# Nanobody variants against a bacterial WH2 domain-containing protein

Target, a bacterial WH2 domain-containing protein: MKPKLRVWVTFGDDLKFGDGRARLLEAIEQRGSLKKAAEAFEMSYRNAWGYLRELEHAAGFKFVERAPGGGPESGMRLTDAGKRFLRHYRTFRSALEGSMKRHFEQSFRQTRATRPTRSTR

Starting nanobody: EVQLVESGGGVVQPGRSLRLSCAASGGTFEDYAMHWVRQAPGKGLEWIGNIDMDETERYNPSLKSLVTISRDDSTNTLYLQMNSLRAEDTAIYYCARSTGPSASYTIPGGFGYWGKGTLVTVSS

Co-folded model of the target and the binder:
Amino acid sequence: MKPKLRVWVTFGDDLKFGDGRARLLEAIEQRGSLKKAAEAFEMSYRNAWGYLRELEHAAGFKFVERAPGGGPESGMRLTDAGKRFLRHYRTFRSALEGSMKRHFEQSFRQTRATRPTRSTR
Amino acid sequence: EVQLVESGGGVVQPGRSLRLSCAASGGTFEDYAMHWVRQAPGKGLEWIGNIDMDETERYNPSLKSLVTISRDDSTNTLYLQMNSLRAEDTAIYYCARSTGPSASYTIPGGFGYWGKGTLVTVSS
Repeated sequence: MKPKLRVWVTFGDDLKFGDGRARLLEAIEQRGSLKKAAEAFEMSYRNAWGYLRELEHAAGFKFVERAPGGGPESGMRLTDAGKRFLRHYRTFRSALEGSMKRHFEQSFRQTRATRPTRSTR
Repeated sequence: EVQLVESGGGVVQPGRSLRLSCAASGGTFEDYAMHWVRQAPGKGLEWIGNIDMDETERYNPSLKSLVTISRDDSTNTLYLQMNSLRAEDTAIYYCARSTGPSASYTIPGGFGYWGKGTLVTVSS
């Protein structure tokens, strides 16, 4: 029996930033290429780009930029704003997961008998 | 061996609402974008919209005001709420899933798994 947590940060009315978008941004940072990151997610380059444009439009700032000297297939990295947001999201997400695990353990341990200190006879 | 089964179709009067369901099995539902697509008699497939793994909803602009897509990952169920139904909404409605764990914004033809469809007839 395991607890599970779903959480997201909302931009405007419609766009939710959760683990899915976070994983794509991390893949871009790690691979230096939107195309390679998109392949890991079984997305076409065009669809991955549209996905990022949608995020940036909703957020009001850029998450990605062309890397210097890169071509269309390898020239992408996170902006400083994108890296900062991703770090904050991961810190937030990690803190919530830790809290969830602690509360789950406490709640599901409460049926366990507590042995009192014996002081009598 | 992902399986998708639509339900909730039937005959409805114009102006009424209808909610369709898609039960998913045989895979991890929560990690994939889920789509609704329809096919009217004698016409091609028309993409209705999707909901990604982060629960962001996207809609065909021509249908955006008429439909709402939602998902319940605890029951592996995708939903399509349709309001103010018209005769032109008569179609077979399909749910579809992308082939990988992506929140892909894809047009029909990029899906690996399809349901059998459920018929909605809007009749005055």

The target site spans a strand around Lys16, helical residues including Arg21, Arg23, Phe41, Tyr51 and Glu54, and loop residues such as Arg6, Trp8 and Glu42. All structures and binding effects here are computed, and only experiments could confirm them.

Each mutant is compared with the template, the best design so far. Edits are always in the binder, whose three recognition loops are CDR1, CDR2 and CDR3. Numbering is sequential along each chain and follows no antibody scheme.

## Tyr32Asn

What is the expected effect of Tyr32Asn on binding?

Result: It is expected to enhance binding greatly. The CDR1 tyrosine has no steady partner, and asparagine only grazes target Phe41 and Glu42. A few CDR2 contacts are lost, so the contacts do not explain the gain, though a smaller side chain may fit more easily. This mutant becomes the template.

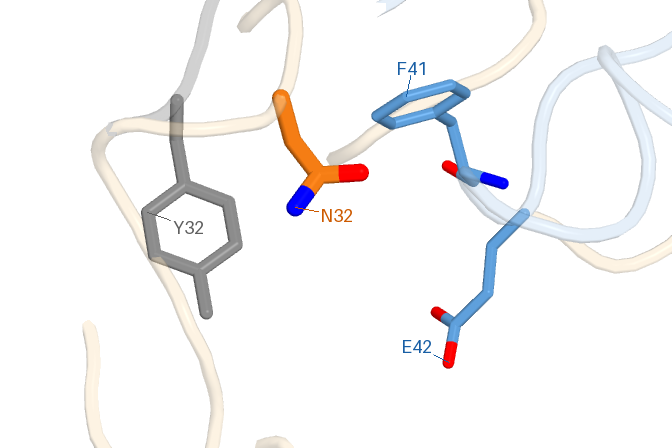
Tyr32Asn beside target Phe41 and Glu42, with the old side chain gray, the new one orange and target residues blue. In every panel, a dashed line is a polar contact in that particular model; the text follows the consensus of the predictions, so the two can differ.

## Asp52Gly

Does Asp52Gly weaken binding?

Result: Yes, predicted binding is far weaker. Asp52 in CDR2 forms a salt bridge with target Arg21 and rests against target Tyr51. Glycine has no side chain for either job, which may be why the mutant cannot be placed reliably on the target. The template keeps Asp52.

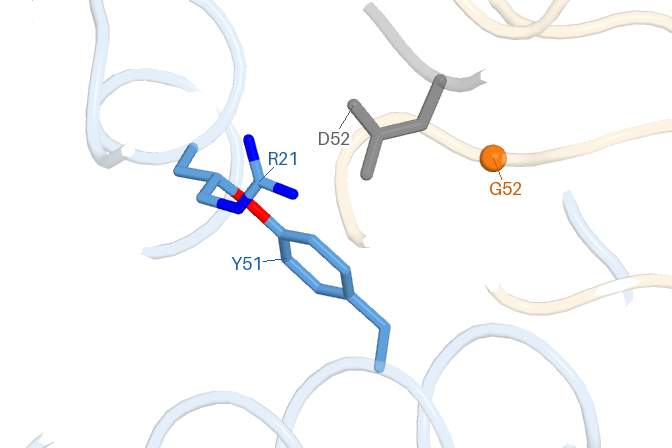
Asp52Gly with target Arg21 and Tyr51.

## Asp31Asn, Thr99Gly and Gly100Phe

Do Asp31Asn, Thr99Gly and Gly100Phe compromise recognition of the target?

Result: No, recognition is predicted to improve. In CDR1, residue 31 trades a salt bridge with target Arg23 for a hydrogen bond and settles against target Phe41. In CDR3, residue 99 gives up its packing with target Met43, while Phe100 has no steady partner. Binder Thr28 gains hydrogen bonds to target Glu42, and binder Met53 reaches target Phe41. No single edit can be credited, and all three are carried forward.

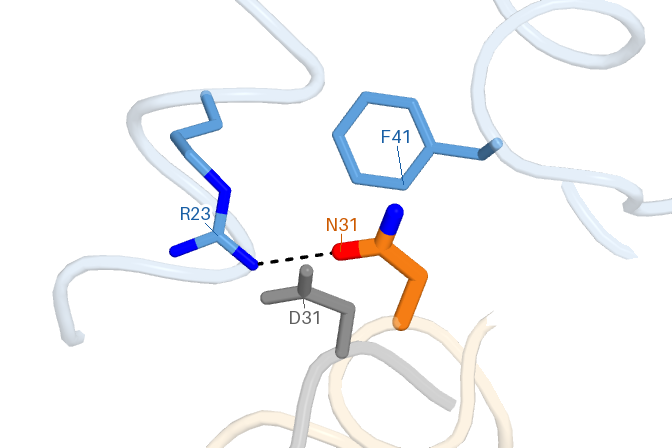
Asp31Asn with target Arg23 and Phe41.

## Asn32Tyr, Met53Glu and Thr56Asn

Should Asn32Tyr, Met53Glu and Thr56Asn go into affinity maturation together?

Result: No; they are predicted to undermine binding severely. In the template, Asn32 and Thr56 hydrogen-bond to the target backbone at Phe41 and Lys16, respectively. Met53 in CDR2 nestles among target Gly20, Arg21, Phe41, Met43 and Tyr51. The mutant has no dependable binding mode. A charge in that largely nonpolar niche and the return of Tyr32 are both plausible causes. The set is dropped.

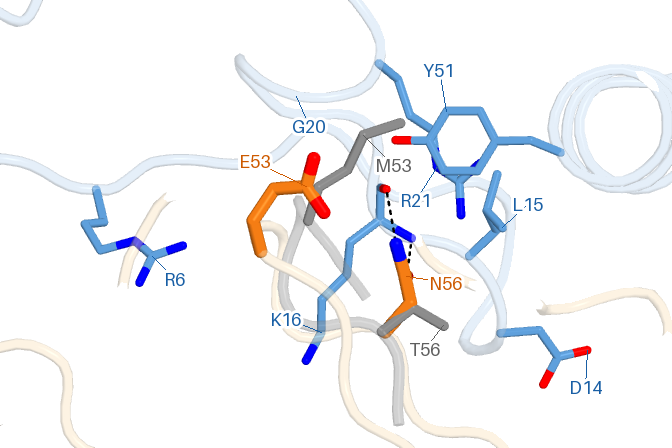
Met53Glu and Thr56Asn near target Lys16, Gly20, Arg21 and Tyr51.

## Asp54Glu, Phe100Trp and Pro101His

How are Asp54Glu, Phe100Trp and Pro101His expected to affect binding?

Result: They are expected to diminish it sharply. Asp54 in CDR2 hydrogen-bonds to the target backbone from Gly18 through Arg21 and pairs with the charge of Arg21. The two CDR3 residues have no lasting contacts in the template. No convincing complex emerges, perhaps because glutamate is too long for that network, although the CDR3 edits may contribute. The template stands.

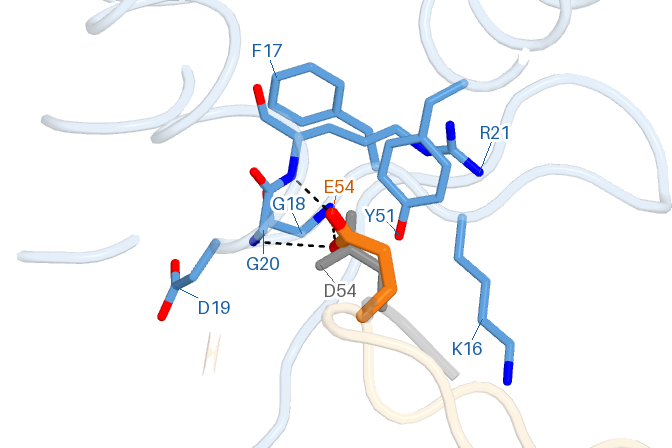
Asp54Glu beside the target stretch from Lys16 to Arg21.

## Thr28Asp, Asn31Asp and Thr56Asn

Do Thr28Asp, Asn31Asp and Thr56Asn weaken binding?

Result: Yes, the predicted loss is large. Binder Thr28, Asn31 and Thr56 hydrogen-bond to target Glu42, Arg23 and the Lys16 backbone, respectively. The mutant's placement is too uncertain to show what replaces these bonds. Binder Asp28 might repel target Glu42, but its effect is not isolated. The combination is set aside.

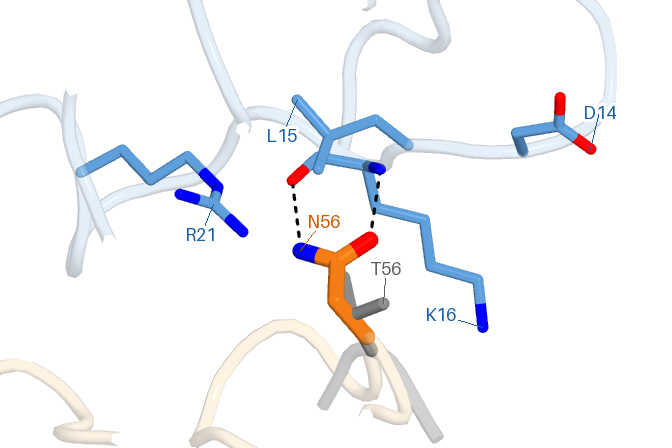
Thr56Asn with target Asp14, Leu15, Lys16 and Arg21.

## Arg58Tyr

Does Arg58Tyr compromise recognition of the target?

Result: Yes, modelled recognition suffers badly. Arg58 in CDR2 forms a salt bridge with target Glu54, despite lying near the like charge of target Arg21. Tyrosine merely leans against Glu54, and binder Thr28 loses its hydrogen bonds to target Glu42. Packing appears a poor substitute for the charge pair, and Arg58 stays.

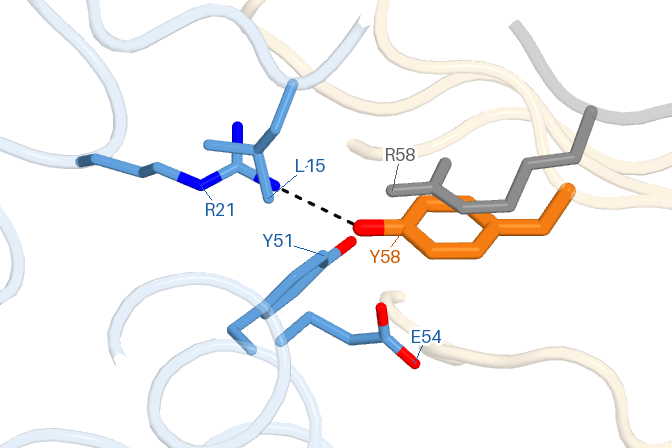
Arg58Tyr with target Leu15, Arg21, Tyr51 and Glu54.

## Asp52Glu and Met53Asn

Do Asp52Glu and Met53Asn belong in an affinity-maturation round?

Result: No; computed binding falls steeply. Lengthening residue 52 may misalign its salt bridge with target Arg21, while a short, polar Asn53 probably cannot fill methionine's place among target Phe41, Met43 and Tyr51. Either could explain why no reliable complex is found. Neither edit is kept.

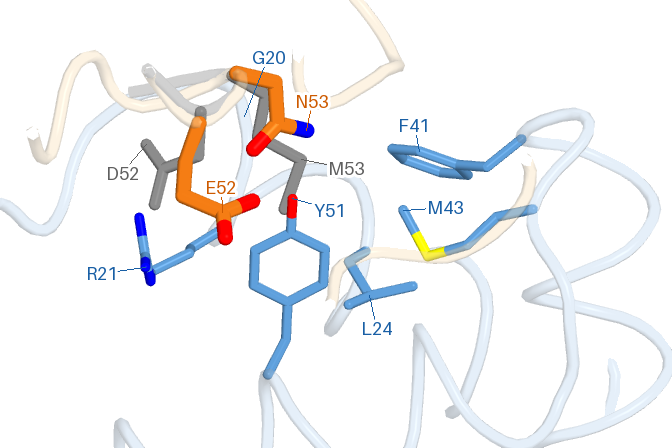
Asp52Glu and Met53Asn laid onto the template's pose, near target Arg21, Phe41, Met43 and Tyr51.

## Asp52Tyr and Asp54Thr

What should Asp52Tyr and Asp54Thr do to binding?

Result: They are expected to diminish it greatly. Both CDR2 aspartates form salt bridges with target Arg21, and both replacements are neutral. The mutant finds no trustworthy position, plausibly because it loses that attraction and disturbs the backbone bonds made by Asp54. Both aspartates remain.

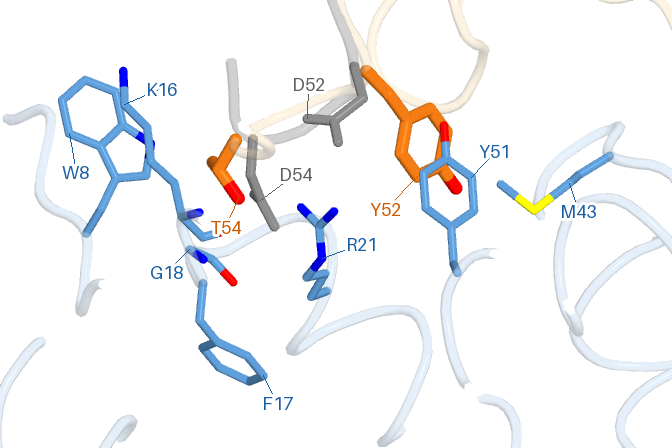
Asp52Tyr and Asp54Thr laid onto the template's pose, near target Trp8, Gly18, Arg21 and Tyr51.

## Gly109Pro

Does Gly109Pro weaken binding?

Result: No, predicted binding looks about the same. Neither residue makes steady contact from this CDR3 position, although binder Phe100 now rests against target Asn47. The loop seems to tolerate a rigid proline without profiting from it, so the template keeps glycine.

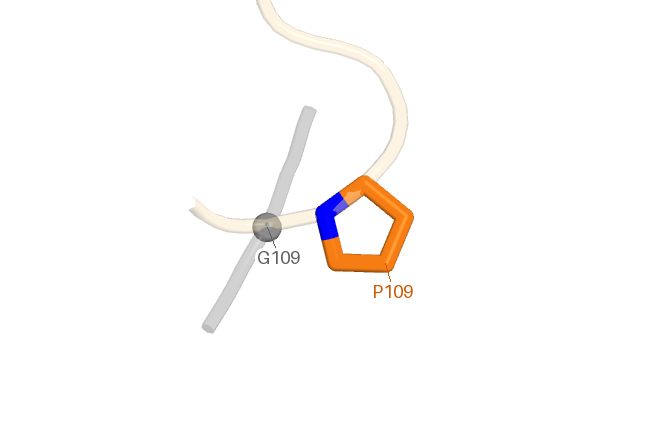
Gly109Pro, with no target residue close enough to draw.

## Arg58Asn

Does Arg58Asn compromise recognition of the target?

Result: Yes, recognition is predicted to be heavily compromised. The short, neutral asparagine scarcely reaches target Glu54, so the salt bridge disappears. Binder Thr28 also loses its backbone hydrogen bond to target Glu42. Together with the tyrosine mutant, this suggests that position 58 needs a positive charge. The edit is dropped.

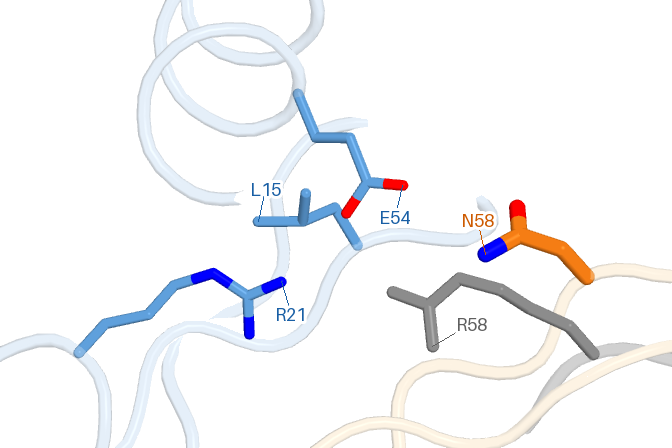
Arg58Asn with target Leu15, Arg21 and Glu54.

## Glu30Arg and Ser98Leu

Should Glu30Arg and Ser98Leu go into affinity maturation together?

Result: Yes; they are predicted to boost binding. Glu30 in CDR1 only brushes target Arg23, and arginine puts a like charge beside it. Residue 98 in CDR3 skims target Asn47 before and after. These contacts do not explain the gain, which may be indirect: binder Phe100 gains a backbone hydrogen bond to target Asn47 and packing against target Gly50. Binder Arg97 swaps its salt bridge with target Glu42 for a bond to that residue's backbone. Both edits enter the template, their separate shares unknown.

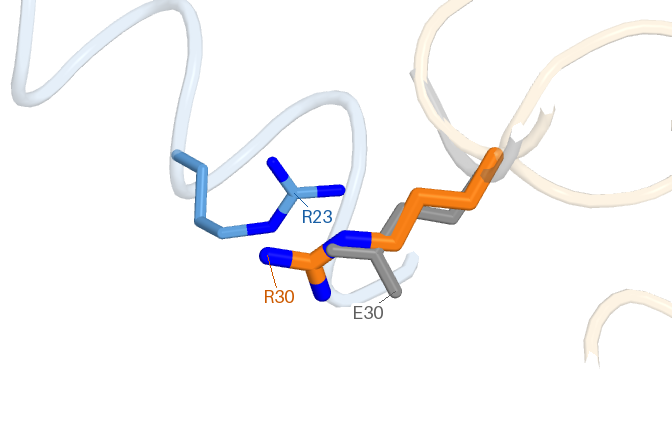
Glu30Arg with target Arg23.

## Phe100Gln

What is the expected effect of Phe100Gln on binding?

Result: It is expected to diminish binding. Glutamine preserves the backbone hydrogen bond to target Asn47 but loses the ring's packing against target Gly50, Tyr51 and Glu54. Glycine leaves a shallow patch on a helix, which probably suits a flat ring better than a flexible polar chain. Phe100 stays.

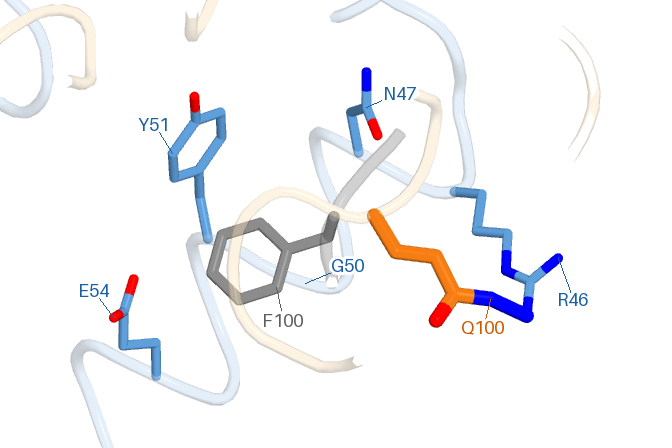
Phe100Gln with target Arg46, Asn47, Gly50, Tyr51 and Glu54.

## Asp54Lys, Gly99Gln and Gly109Gln

Do Asp54Lys, Gly99Gln and Gly109Gln weaken binding?

Result: Yes, modelled binding is much weaker, with no well-defined complex. The two CDR3 glycines have little or no contact, whereas Asp54 grips the target from Gly18 to Arg21. Reversing its charge beside Arg21 is the likeliest cause, though the edits are not tested separately. The template is unchanged.

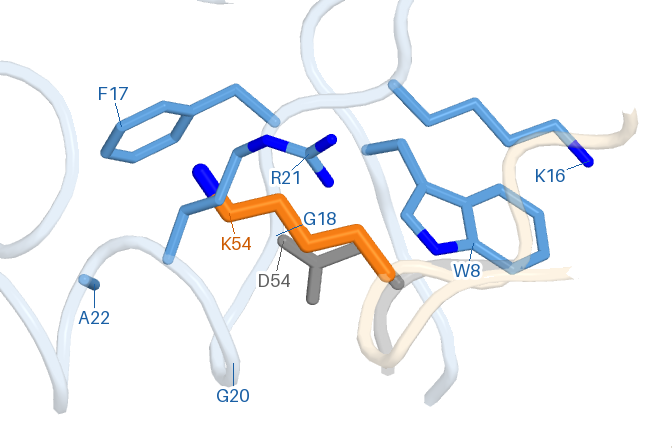
Asp54Lys laid onto the template's pose, near target Trp8, Lys16, Gly18, Gly20 and Arg21.

## Arg58Tyr on the template with Arg30 and Leu98

Does Arg58Tyr compromise recognition in this background?

Result: Yes, predicted recognition is again far poorer. Tyrosine now hydrogen-bonds to target Glu54, but this apparently cannot replace the salt bridge. CDR1 gains some contacts, while binder Met53, Thr56 and Arg97 lose ones with target Phe41, Leu15 and Glu42, respectively. Arg58 is retained.

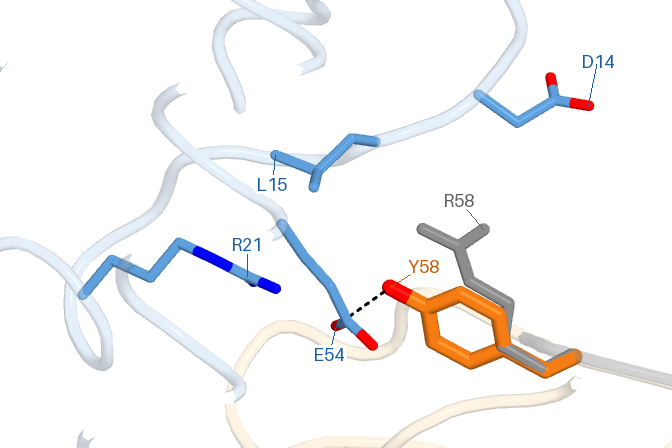
Arg58Tyr with target Asp14, Leu15, Arg21 and Glu54.

## Thr56Asn

Should Thr56Asn alone go into affinity maturation?

Result: Yes; it is computed to boost binding. Like threonine, asparagine at this CDR2 position lies against target Leu15 and hydrogen-bonds to the target Lys16 backbone. It also packs against Lys16, suggesting a closer fit along the strand. Binder Arg30 gains packing with target Arg23, and binder Arg97 regains its salt bridge with target Glu42, though binder Met53 loses some packing. The edit is carried forward. The two earlier mutants containing it probably suffered from their other edits, although their template differed.

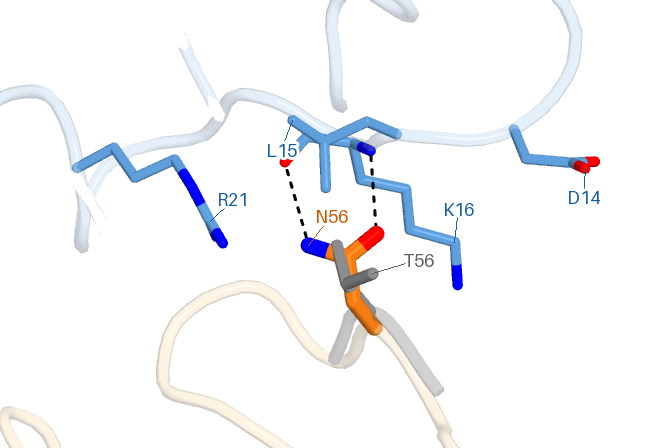
Thr56Asn beside target Asp14, Leu15, Lys16 and Arg21.

## Asn31Arg and Arg58Lys

How are Asn31Arg and Arg58Lys expected to affect binding?

Result: They are expected to diminish it. Residue 31 stays against target Phe41, but its hydrogen bond moves from target Arg23 to the backbone of target Ala40. Binder Thr28 loses its backbone bond to target Glu42. Because Lys58 keeps the salt bridge with target Glu54, the CDR1 changes may be responsible, but lysine cannot be cleared. Neither edit is kept.

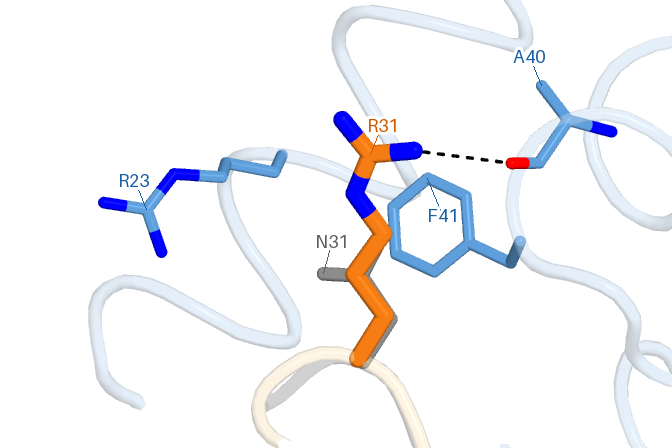
Asn31Arg with target Arg23, Ala40 and Phe41.

## Gly27Tyr and Asn32Pro

Do Gly27Tyr and Asn32Pro weaken binding?

Result: Yes, they are predicted to. Residue 27 in CDR1 makes only glancing contact with target Glu42 in either form. Proline, which cannot donate a hydrogen bond, loses the link from Asn32 to the target Phe41 backbone, and binder Asn56 loses its packing with target Leu15. The missing bond is a plausible cause, though Tyr27 may also matter. The template stands.

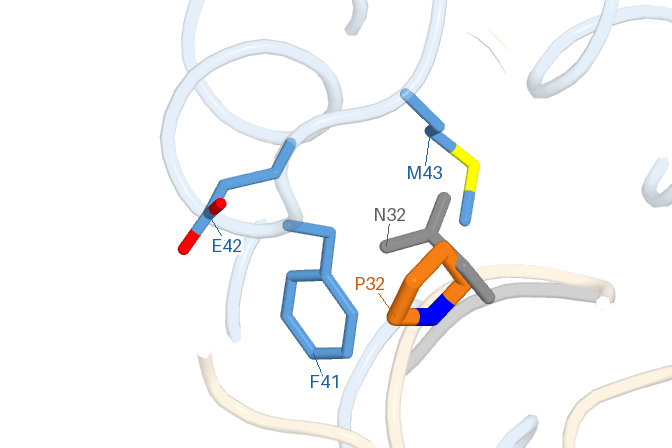
Asn32Pro with target Phe41, Glu42 and Met43.

## The design with Glu30Arg, Asp31Asn, Tyr32Asn, Thr56Asn, Ser98Leu, Thr99Gly and Gly100Phe

Best design overall: EVQLVESGGGVVQPGRSLRLSCAASGGTFRNNAMHWVRQAPGKGLEWIGNIDMDENERYNPSLKSLVTISRDDSTNTLYLQMNSLRAEDTAIYYCARLGFPSASYTIPGGFGYWGKGTLVTVSS

With these seven edits, the nanobody is predicted to bind far better than the starting design, and its interface is modelled with confidence.

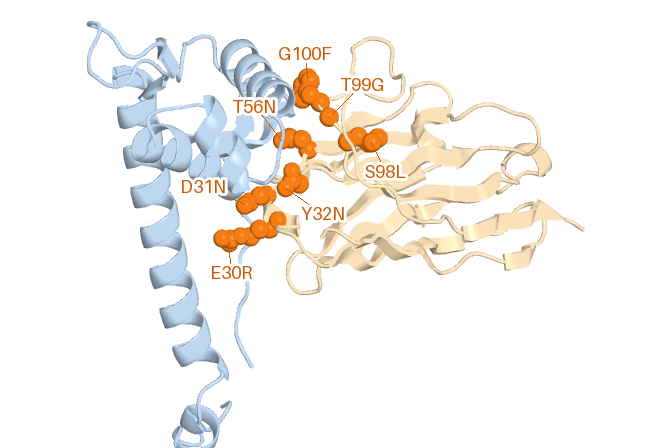
The final complex, with the target pale blue, the binder pale orange and side chains that differ from the start as orange spheres.

## What this target wants from a binder

The predictions favor an interface centred on CDR2. Binder Asp52 and Asp54 both pair with target Arg21, and Asp54 also holds the target backbone at the start of a helix. Beside them, the favored design has hydrophobic Met53 against target Gly20 and Tyr51, Asn56 along the target strand, and a long, positive Arg58 reaching target Glu54. Binder Glu55 and Arg97 pair with target Arg6 and Glu42, respectively, but neither is varied here.

In CDR1, the predictions favor small, neutral polar residues, with Thr28, Asn31 and Asn32 bonding to target Glu42, Arg23 and Phe41. Of these, only position 32 is tested alone. In CDR3, they favor phenylalanine over glutamine at 100, against the target helix around Gly50.

The clearest things to avoid are removing the side chain at binder position 52, neutralizing 58 and placing tyrosine at 32. Replacing Asp54, making 53 polar or charged, and putting an acid at 28 or proline at 32 also accompany weaker predicted binding, though that evidence comes only from combined edits.